# Designing a minibinder for a glutamate synthase domain

How does a small protein grip a surface made of exposed strand and glycine-rich loops? Backbone groups need hydrogen-bond partners to replace the water they lose, while the nonpolar side chains between them need cover. Our target, a glutamate synthase alpha subunit C-terminal domain-containing protein from Alphaproteobacteria, poses both problems at once.

Target sequence: MSVRLRGTAGQSLGAFATQGLRLEVIGDANDYVGKGLSGGTIIVRPSAAAAFVAHENTIIGNTVLYGATSGKLFAAGQAGERLCVRNSGATAVVEGAGTNACEYMTGGRVVILGEVGDNFGAGMTGGMAFVYDPDGLFMDRVNPESLQVVRIGTSHWEAELKGLVEVHAEATDSALAARLLNEWDVEIGKFWQVVPTEIVPRLEMPLSDEEGAAADGGTPA

Starting binder, 91 residues: QTIDLNIYRYEDDDGRSGVLFGLPDEDELEDEDVREMIRELMRVMINRLREYDPEEADYYEEELENVSDEGLVRLLSIVFQAASEAAENAQ

The two are predicted to dock like this:
């Protein structure tokens, strides 16, 4: 079942979604989007009048996907603070986030195509994040305790990241995502992969073909 | 099949906020497929609400069975609010 909403959604949009529901908002939403999400797909994209610089503006509020267990969120714009806190299995693609993103995350996949706030990834014990960092600001924002923060070191992880960006671009018609995909060979070098150290041995693929990838990193392309 | 709805945010004098749904064209309620899609959306919300408050979910399930076709969109707004508040209050 697909539902398309035009306008400004209130708090807790899509928290009720389950497998088989596709909920698209053309406009914006507020706090708690997808809180406790346990399936389905939420899409938030700007109206045509606002689309030109959407990635520079907030389109969903604070505490998005808090405690989510599964499902997907694609937002063509910035999220607020506490994105994906306690997420255990949901997939998200957003174009920026505030402070405390991915705090206490235990599972899932999160792609942030823009700047994050302070204390990124504090208490992460599972899941994985990819962060687009063209300006080299991310390493000052991440909480490094018990995390590996590396460049994309294998074709496997590059394909996973690119696949998520492709799905996001198709779902939201994101101008930012379209540009990144058009320039992918250059832009891939501007991403960080963020993984809790504890789960690295259990990953389906190594983070690097060479053990020195983290030592080579630290500054984006 | 996709249903299209307008969604309007409101805020009362006490600072509480909510949403109201509308159809882009009121004549869409004449379409049985549109009515059934609105009912199915409410069933998804009621089923989610049941995880937090089974008695309230039973109440809205009965309301859904008894609602007139003309009342569907108003009931959707009410059920949406109830499901959203339950999810918001869950820790």
């Amino acid at each position: 079942m697909s539902v398309r909403l035009r306008g400004t959604a209130g708090q807790s949009l899509g928290a009720f979604a389950t497998q088989g529901l596709r909920l698209e908002v053309i406009g914006d939403a507020n706090d708690y989007v997808g809180k406790g999400l346990s399936g389905g797909t939420i899409i938030v994209r700007p109206s045509a009048a606002a689309a030109f610089v959407a990635h520079e503006n907030t389109i969903i509020g604070n505490t998005v996907l808090y405690g989510a267990t599964s499902g997907k969120l694609f937002a063509a714009g910035q999220a607020g603070e506490r994105l994906c806190v306690r997420n255990s299995g949901a997939t998200a693609v957003v174009e920026g986030a505030g402070t405390n993103a991915c705090e206490y995350m235990t599972g899932g996949r999160v792609v942030i195509l823009g700047e994050v706030g302070d204390n990124f990834g504090a208490g992460m014990t599972g899941g994985m994040a990819f962060v687009y960092d063209p300006d080299g600001l991310f390493m000052d924002r991440v909480n490094p305790e018990s995390l590996q923060v590396v460049r994309i070191g294998t074709s496997h992880w590059e394909a996973e990241l690119k696949g998520l960006v492709e799905v996001h671009a198709e779902a939201t018609d994101s101008a930012l995502a379209a540009r990144l995909l058009n320039e992918w060979d250059v832009e891939i070098g501007k991403f960080w992969q963020v993984v809790p150290t504890e789960i690295v041995p259990r990953l389906e693929m190594p983070l690097s073909d060479e053990e020195g990838a983290a030592a080579d990193g630290g500054t984006p392309a | 099949q996709t249903i299209d709805l307008n969604i309007y945010r409101y805020e009362d004098d006490d600072g509480r906020s909510g949403v109201l749904f509308g159809l882009p064209d009121e004549d869409e309620l004449e379409d049985e497929d549109v009515r059934e899609m609105i009912r199915e959306l409410m069933r998804v919300m009621i089923n989610r609400l049941r995880e937090y408050d089974p008695e309230e979910a039973d109440y809205y399930e009965e309301e859904l069975e008894n609602v007139s076709d003309e009342g569907l969109v108003r009931l959707l707004s009410i059920v949406f609010q109830a499901a959203s508040e339950a999810a918001e209050n869950a820790q």

Nothing here is measured in a laboratory: every structure and binding effect is a computational prediction.

The binder's first strand pairs with the target's backbone at S2, R4 and R6, and binder D4 forms a salt bridge with target R4. The binder's second and fourth helices meet the target's F16. Each design below swaps binder residues in the working design, the best so far, and replaces it only if it does better.

## 1. I7N

What happens when asparagine replaces isoleucine in the first strand? The design is far less likely to bind, by the model, and is dropped. I7 lies against the target's L5, G7 and A9, and its backbone hydrogen-bonds to R6. The variant cannot be placed reliably on the target, so its contacts are unknown. Plausibly, a polar amide suits this nonpolar spot poorly and supports the strand less well.

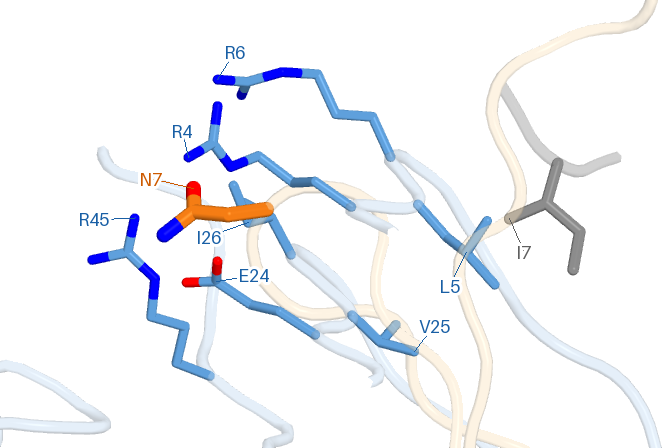
I7N, overlaid on the earlier design's pose near target L5, R6 and V25, with the old side chain gray, the new one orange and target residues blue. These views use one predicted model apiece and draw its polar contacts as dashes; the text counts only contacts that most of the models share.

## 2. N6L+R9F

How do two hydrophobic swaps in that strand fare? Predicted binding stays about level, and neither is kept. Leucine, like asparagine, only grazes the target's R6. F9 retains arginine's contact with target T8, adds a backbone hydrogen bond to it and reaches G10. Elsewhere, binder Q91 meets target K35 while binder A90 loses its hydrogen bond there.

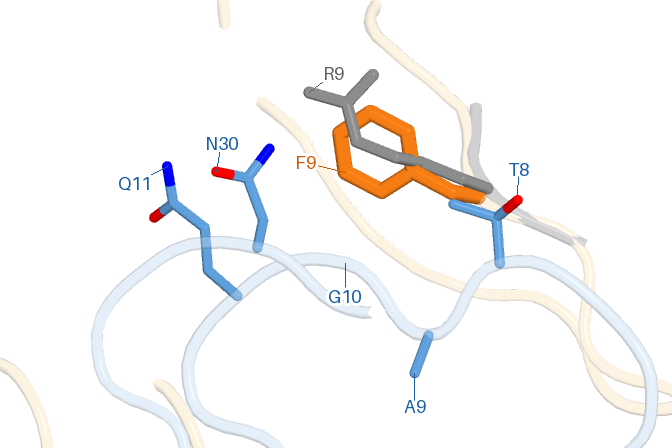
R9F beside target T8, A9 and G10.

## 3. R9P+F80Y

What about proline in the first strand together with tyrosine in the fourth helix? By the model, this design is more likely to bind, and it becomes the working design. The contacts do not explain why: position 9 still rests on the target's T8, and position 80 on its F16. Proline restricts the backbone, and tyrosine adds a hydroxyl while keeping an aromatic ring. Either could matter, but they arrive together, so neither can take the credit.

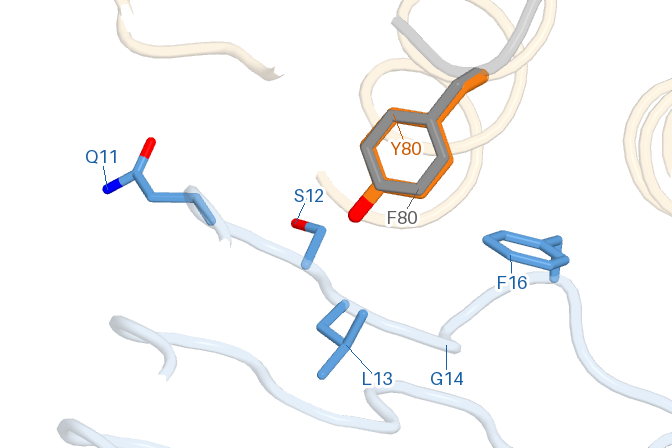
F80Y near target L13, G14 and F16.

## 4. A87V

Does a larger side chain farther along the fourth helix make a difference? The model finds the design about as likely to bind as before. Alanine only brushes the target's A15 and K35, whereas valine's extra methyl groups settle against both. The closer fit brings no clear benefit, so A87 stays.

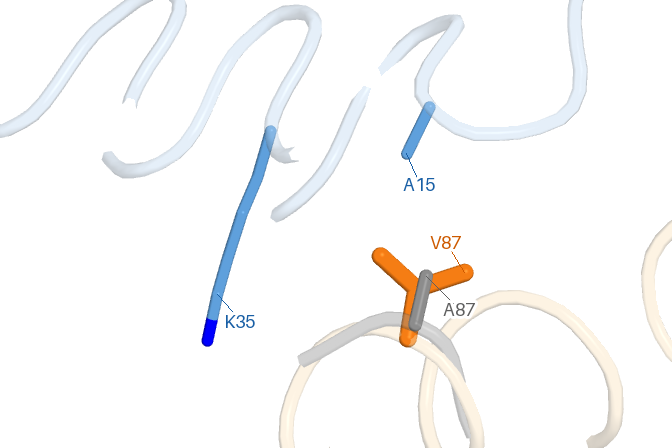
A87V next to target A15 and K35.

## 5. V19T

What if a valine in the second strand becomes threonine? The model rates the design more likely to bind, and T19 joins P9 and Y80 in the working design. Valine touches the target's A9; threonine, similar in shape but bearing a hydroxyl, instead hydrogen-bonds to the backbone of G10.

Other contacts shift too. Binder S17 gains backbone hydrogen bonds with target Q11 and binder I7 reaches target V25, although binder R48 loses its bond to target A15. A reasonable inference is that the hydroxyl satisfies an exposed backbone group and helps seat the second strand against this loop.

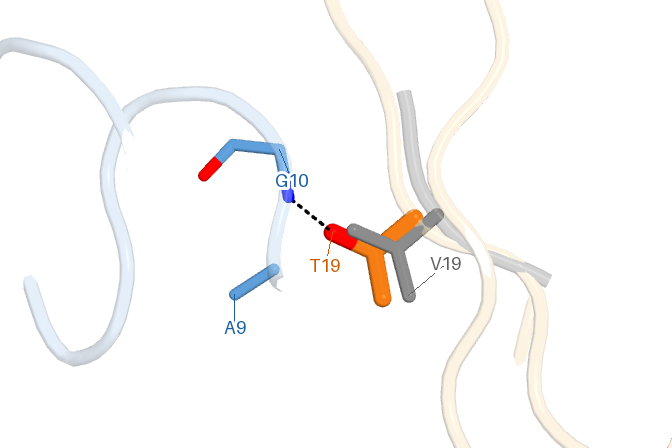
V19T beside target A9 and G10.

## 6. E51K

Does reversing a charge in the second helix matter? The modelled chance of binding hardly moves, and E51 remains. Neither glutamate nor lysine keeps lasting contact with the target, which probably explains the indifference. Binder A83 loses touch with target F16 at no evident cost.

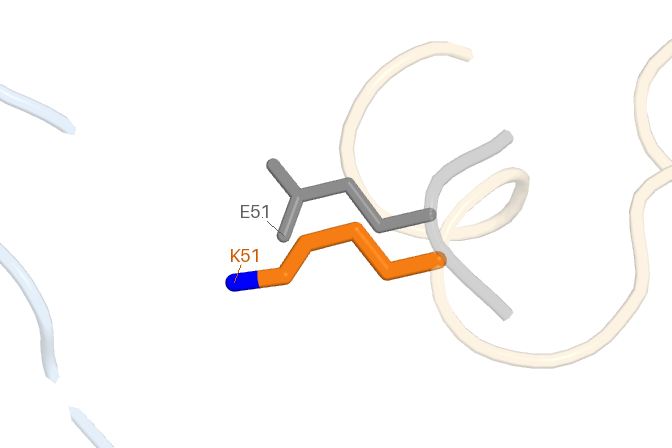
E51K, with no target residue near enough to show.

## 7. R48S

What follows when a long arginine in that helix shrinks to serine? The design is neither more nor less likely to bind, by the model, so R48 is retained. Arginine hydrogen-bonds to the target's S38 and G36 backbone and leans on F16. Serine keeps only the F16 contact, and binder A83 again loses its own. Those hydrogen bonds seem dispensable, perhaps because water serves the same groups nearly as well.

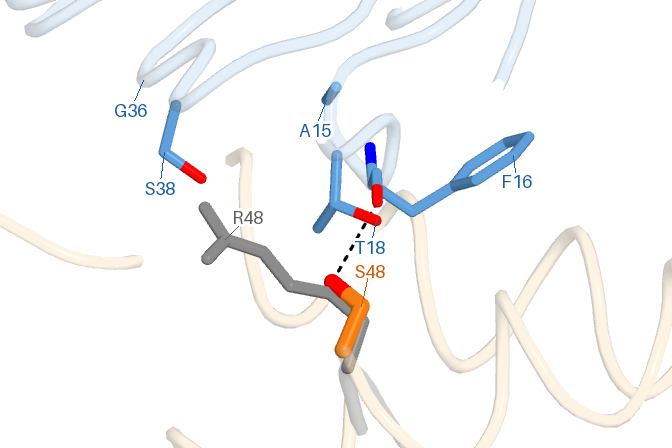
R48S near target F16, G36 and S38.

## 8. S17E

How does glutamate do in the second strand? It leaves predicted binding much the same and is not adopted. E17 preserves serine's backbone bonds with target Q11, touches G10 and hydrogen-bonds to N30, while the binder's A83 contact with F16 lapses. The cost of drawing a carboxylate out of water may offset the new bond.

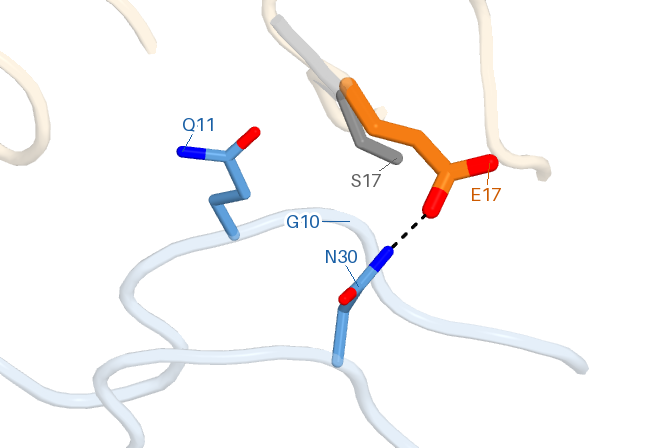
S17E among target G10, Q11 and N30.

## 9. S17E+R48S

And if the previous two swaps are combined? The model again sees little difference, and the working design stands. Each behaves as it does alone: E17 reaches target N30, and S48 gives up the bonds to G36 and S38. Binder A83 and A87 also lose contact with target F16 and A15, respectively.

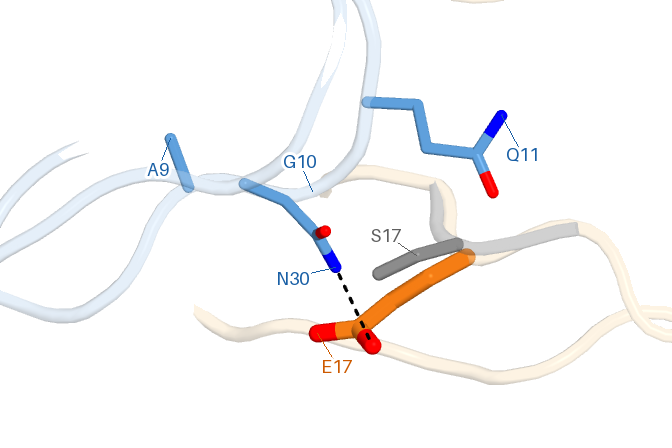
S17E in the double swap, near target G10, Q11 and N30.

## 10. L5Y

What does tyrosine do in the middle of the first strand? It makes the design less likely to bind, by the model, so leucine stays. The binder's L5 rests against the target's own L5, with backbone bonds to R4 and R6. Tyrosine keeps all this and adds target V3.

The losses lie elsewhere: binder I7 leaves target V25, binder S17 loses its backbone pairing with target Q11, and binder E88 loses its hydrogen bond to that residue. The bulky ring may nudge the binder out of position.

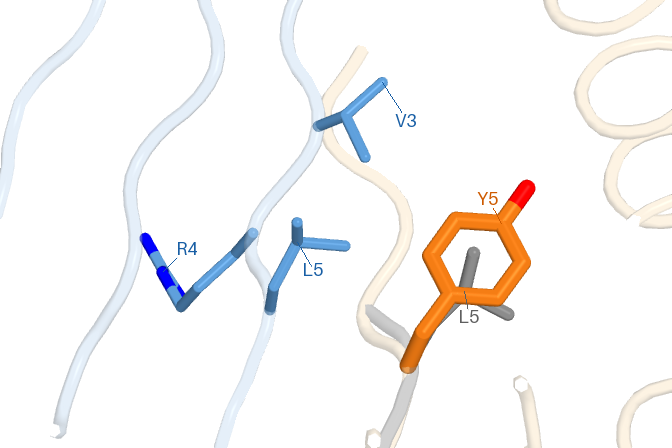
L5Y facing target V3, R4 and L5.

## 11. S17T

Does threonine behave differently from serine at position 17? Its computed prospects of binding are about equal, so S17 is kept. The added methyl group comes with a contact to target G10, and the bonds with Q11 persist. Serine, glutamate and threonine all fare alike, suggesting that this position works mainly through its backbone.

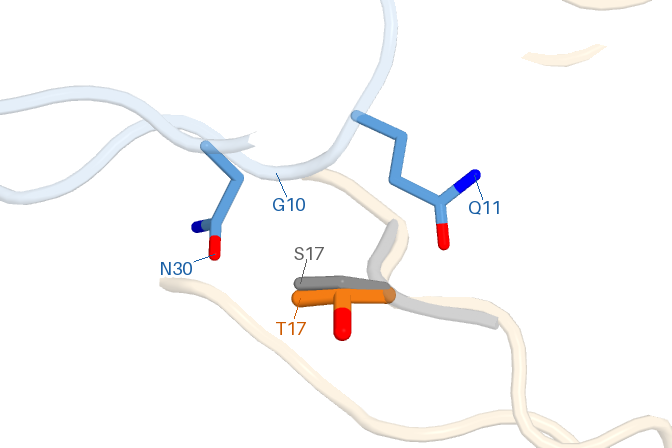
S17T near target G10, Q11 and N30.

## 12. V44F+R48S

How does phenylalanine in the second helix fare alongside serine at 48? The pair is about as likely to bind as the working design, by the model, and is set aside. Valine just skims the target's T18 and L21, while phenylalanine spreads across F16, A17, T18 and L21. S48 still touches F16 and bonds to its backbone, in place of arginine's bonds to G36 and S38. Since R48S alone is also neutral, the broader cover seems to add little.

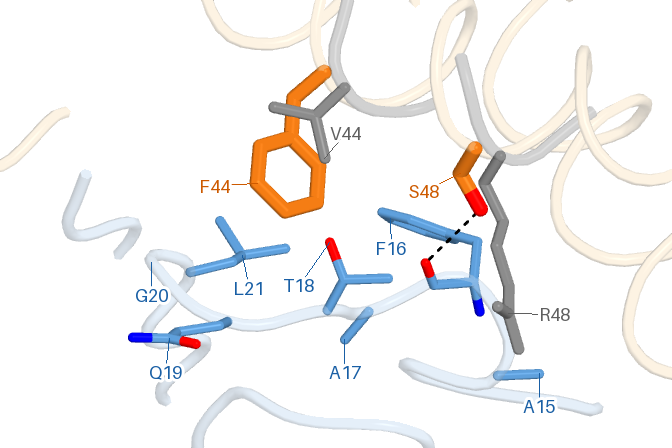
V44F+R48S beside target F16, A17, T18 and L21.

## 13. Q1H

What does histidine change at the binder's N-terminus? Predicted binding is essentially unaltered, and Q1 remains. Glutamine's backbone hydrogen-bonds to that of target S2, whereas histidine makes only glancing contact. Chain ends often fray, so this bond may be worth little.

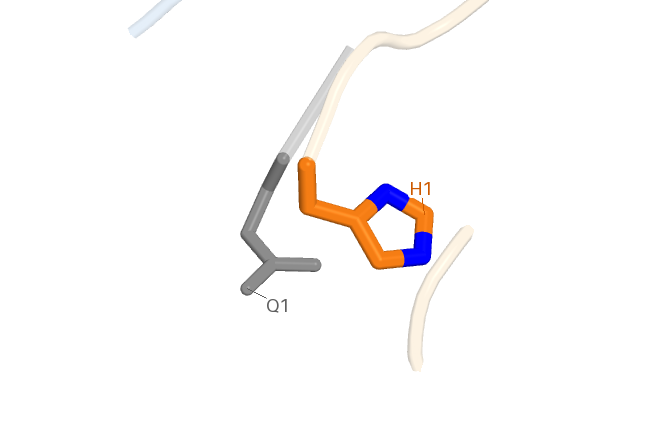
Q1H, with no target residue within drawing range.

## 14. E88M

What if methionine replaces a glutamate in the fourth helix? The model has no clear preference, so E88 stays. Glutamate hydrogen-bonds to the target's Q11 and S12, lies against Y32 and bonds through its backbone to K35. Methionine trades those bonds for nonpolar contact with S12, Y32 and K35, and binder S17 loses a bond to Q11. Either chemistry appears acceptable here.

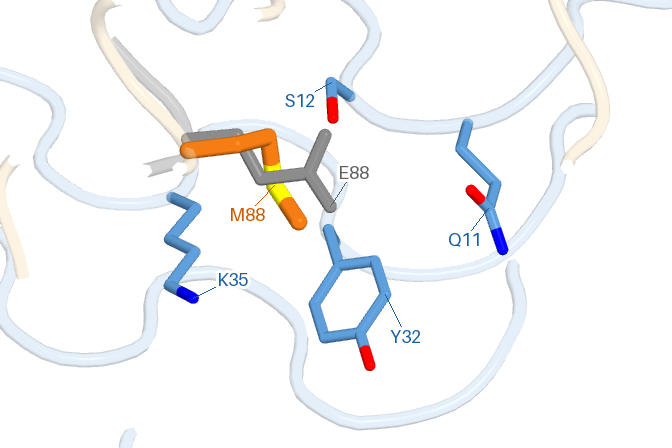
E88M among target Q11, S12, Y32 and K35.

## 15. E40A

How does trimming a second-helix glutamate to alanine turn out? The design is no more or less likely to bind, by the model, and is not carried forward. E40 lies along the target's M1, which alanine scarcely reaches. That contact with the chain's end apparently contributes little.

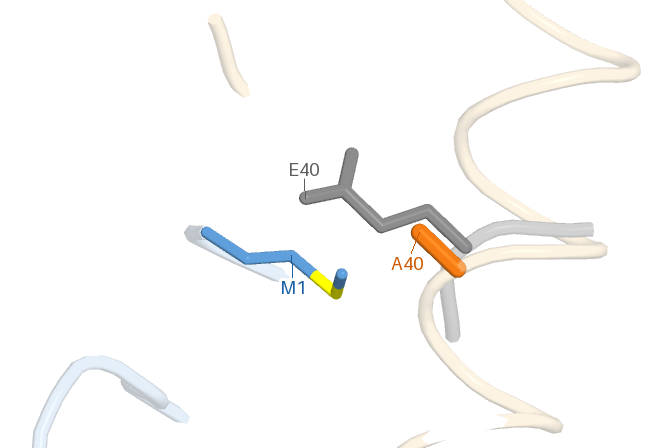
E40A beside target M1.

## 16. M37Y

What about tyrosine one helical turn earlier? The predicted likelihood of binding holds steady, so M37 stays. Methionine hardly meets target M1; tyrosine rests against it and hydrogen-bonds to the backbone of S2, and binder T2 also gains a bond to S2. Adding contact here seems to matter as little as removing it.

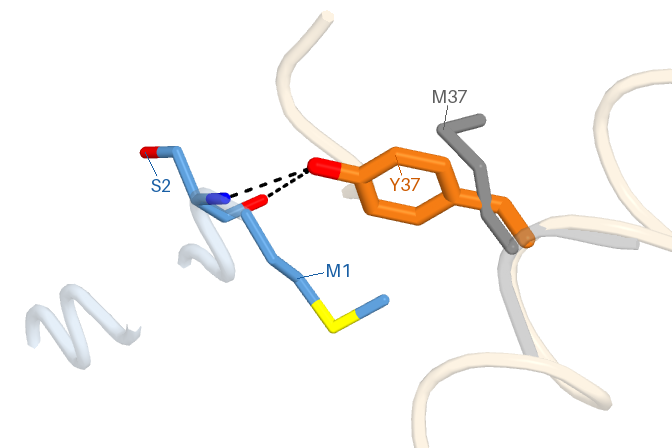
M37Y near target M1 and S2.

## What this target wants from a binder

The best design is design 5, carrying R9P+V19T+F80Y. By the model, it is far more likely to bind than the starting binder, and its interface is predicted with confidence.

Final sequence: QTIDLNIYPYEDDDGRSGTLFGLPDEDELEDEDVREMIRELMRVMINRLREYDPEEADYYEEELENVSDEGLVRLLSIVYQAASEAAENAQ

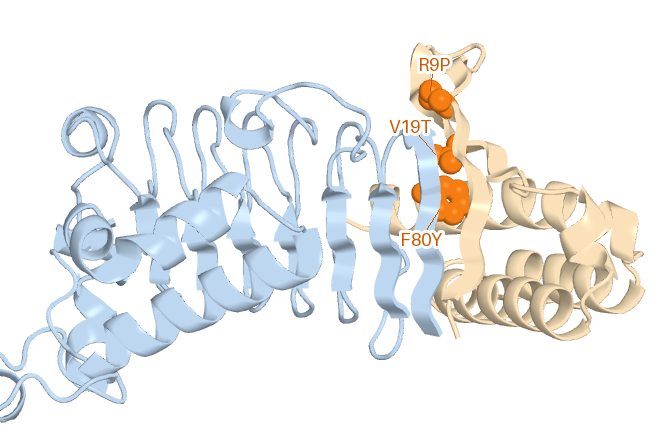
The final complex, with the target pale blue, the binder pale orange and side chains changed from the start as orange spheres.

The predictions favor a binder strand paired with the target's S2, R4 and R6, with aliphatic side chains at binder positions 5 and 7 covering the target's L5 and its neighbors. Avoid a bulky tyrosine at 5 and, above all, a polar asparagine at 7. Binder I3 and the D4 salt bridge also belong to this pairing, though neither is tested.

At the target's G10–Q11 loop, the model prefers a small hydroxyl-bearing threonine at binder position 19, supported by backbone bonds from position 17, where several polar side chains serve. P9 and Y80 are favored as a pair, with Y80 joining binder M45, R48 and A83 around the target's F16.

Binder positions 37, 40, 44, 48, 87 and 88 tolerate the swaps tried, but extra contact there brings no clear predicted gain. Overall, the predictions favor preserving the strand's nonpolar fit and giving the loop backbone a well-placed hydrogen-bond partner.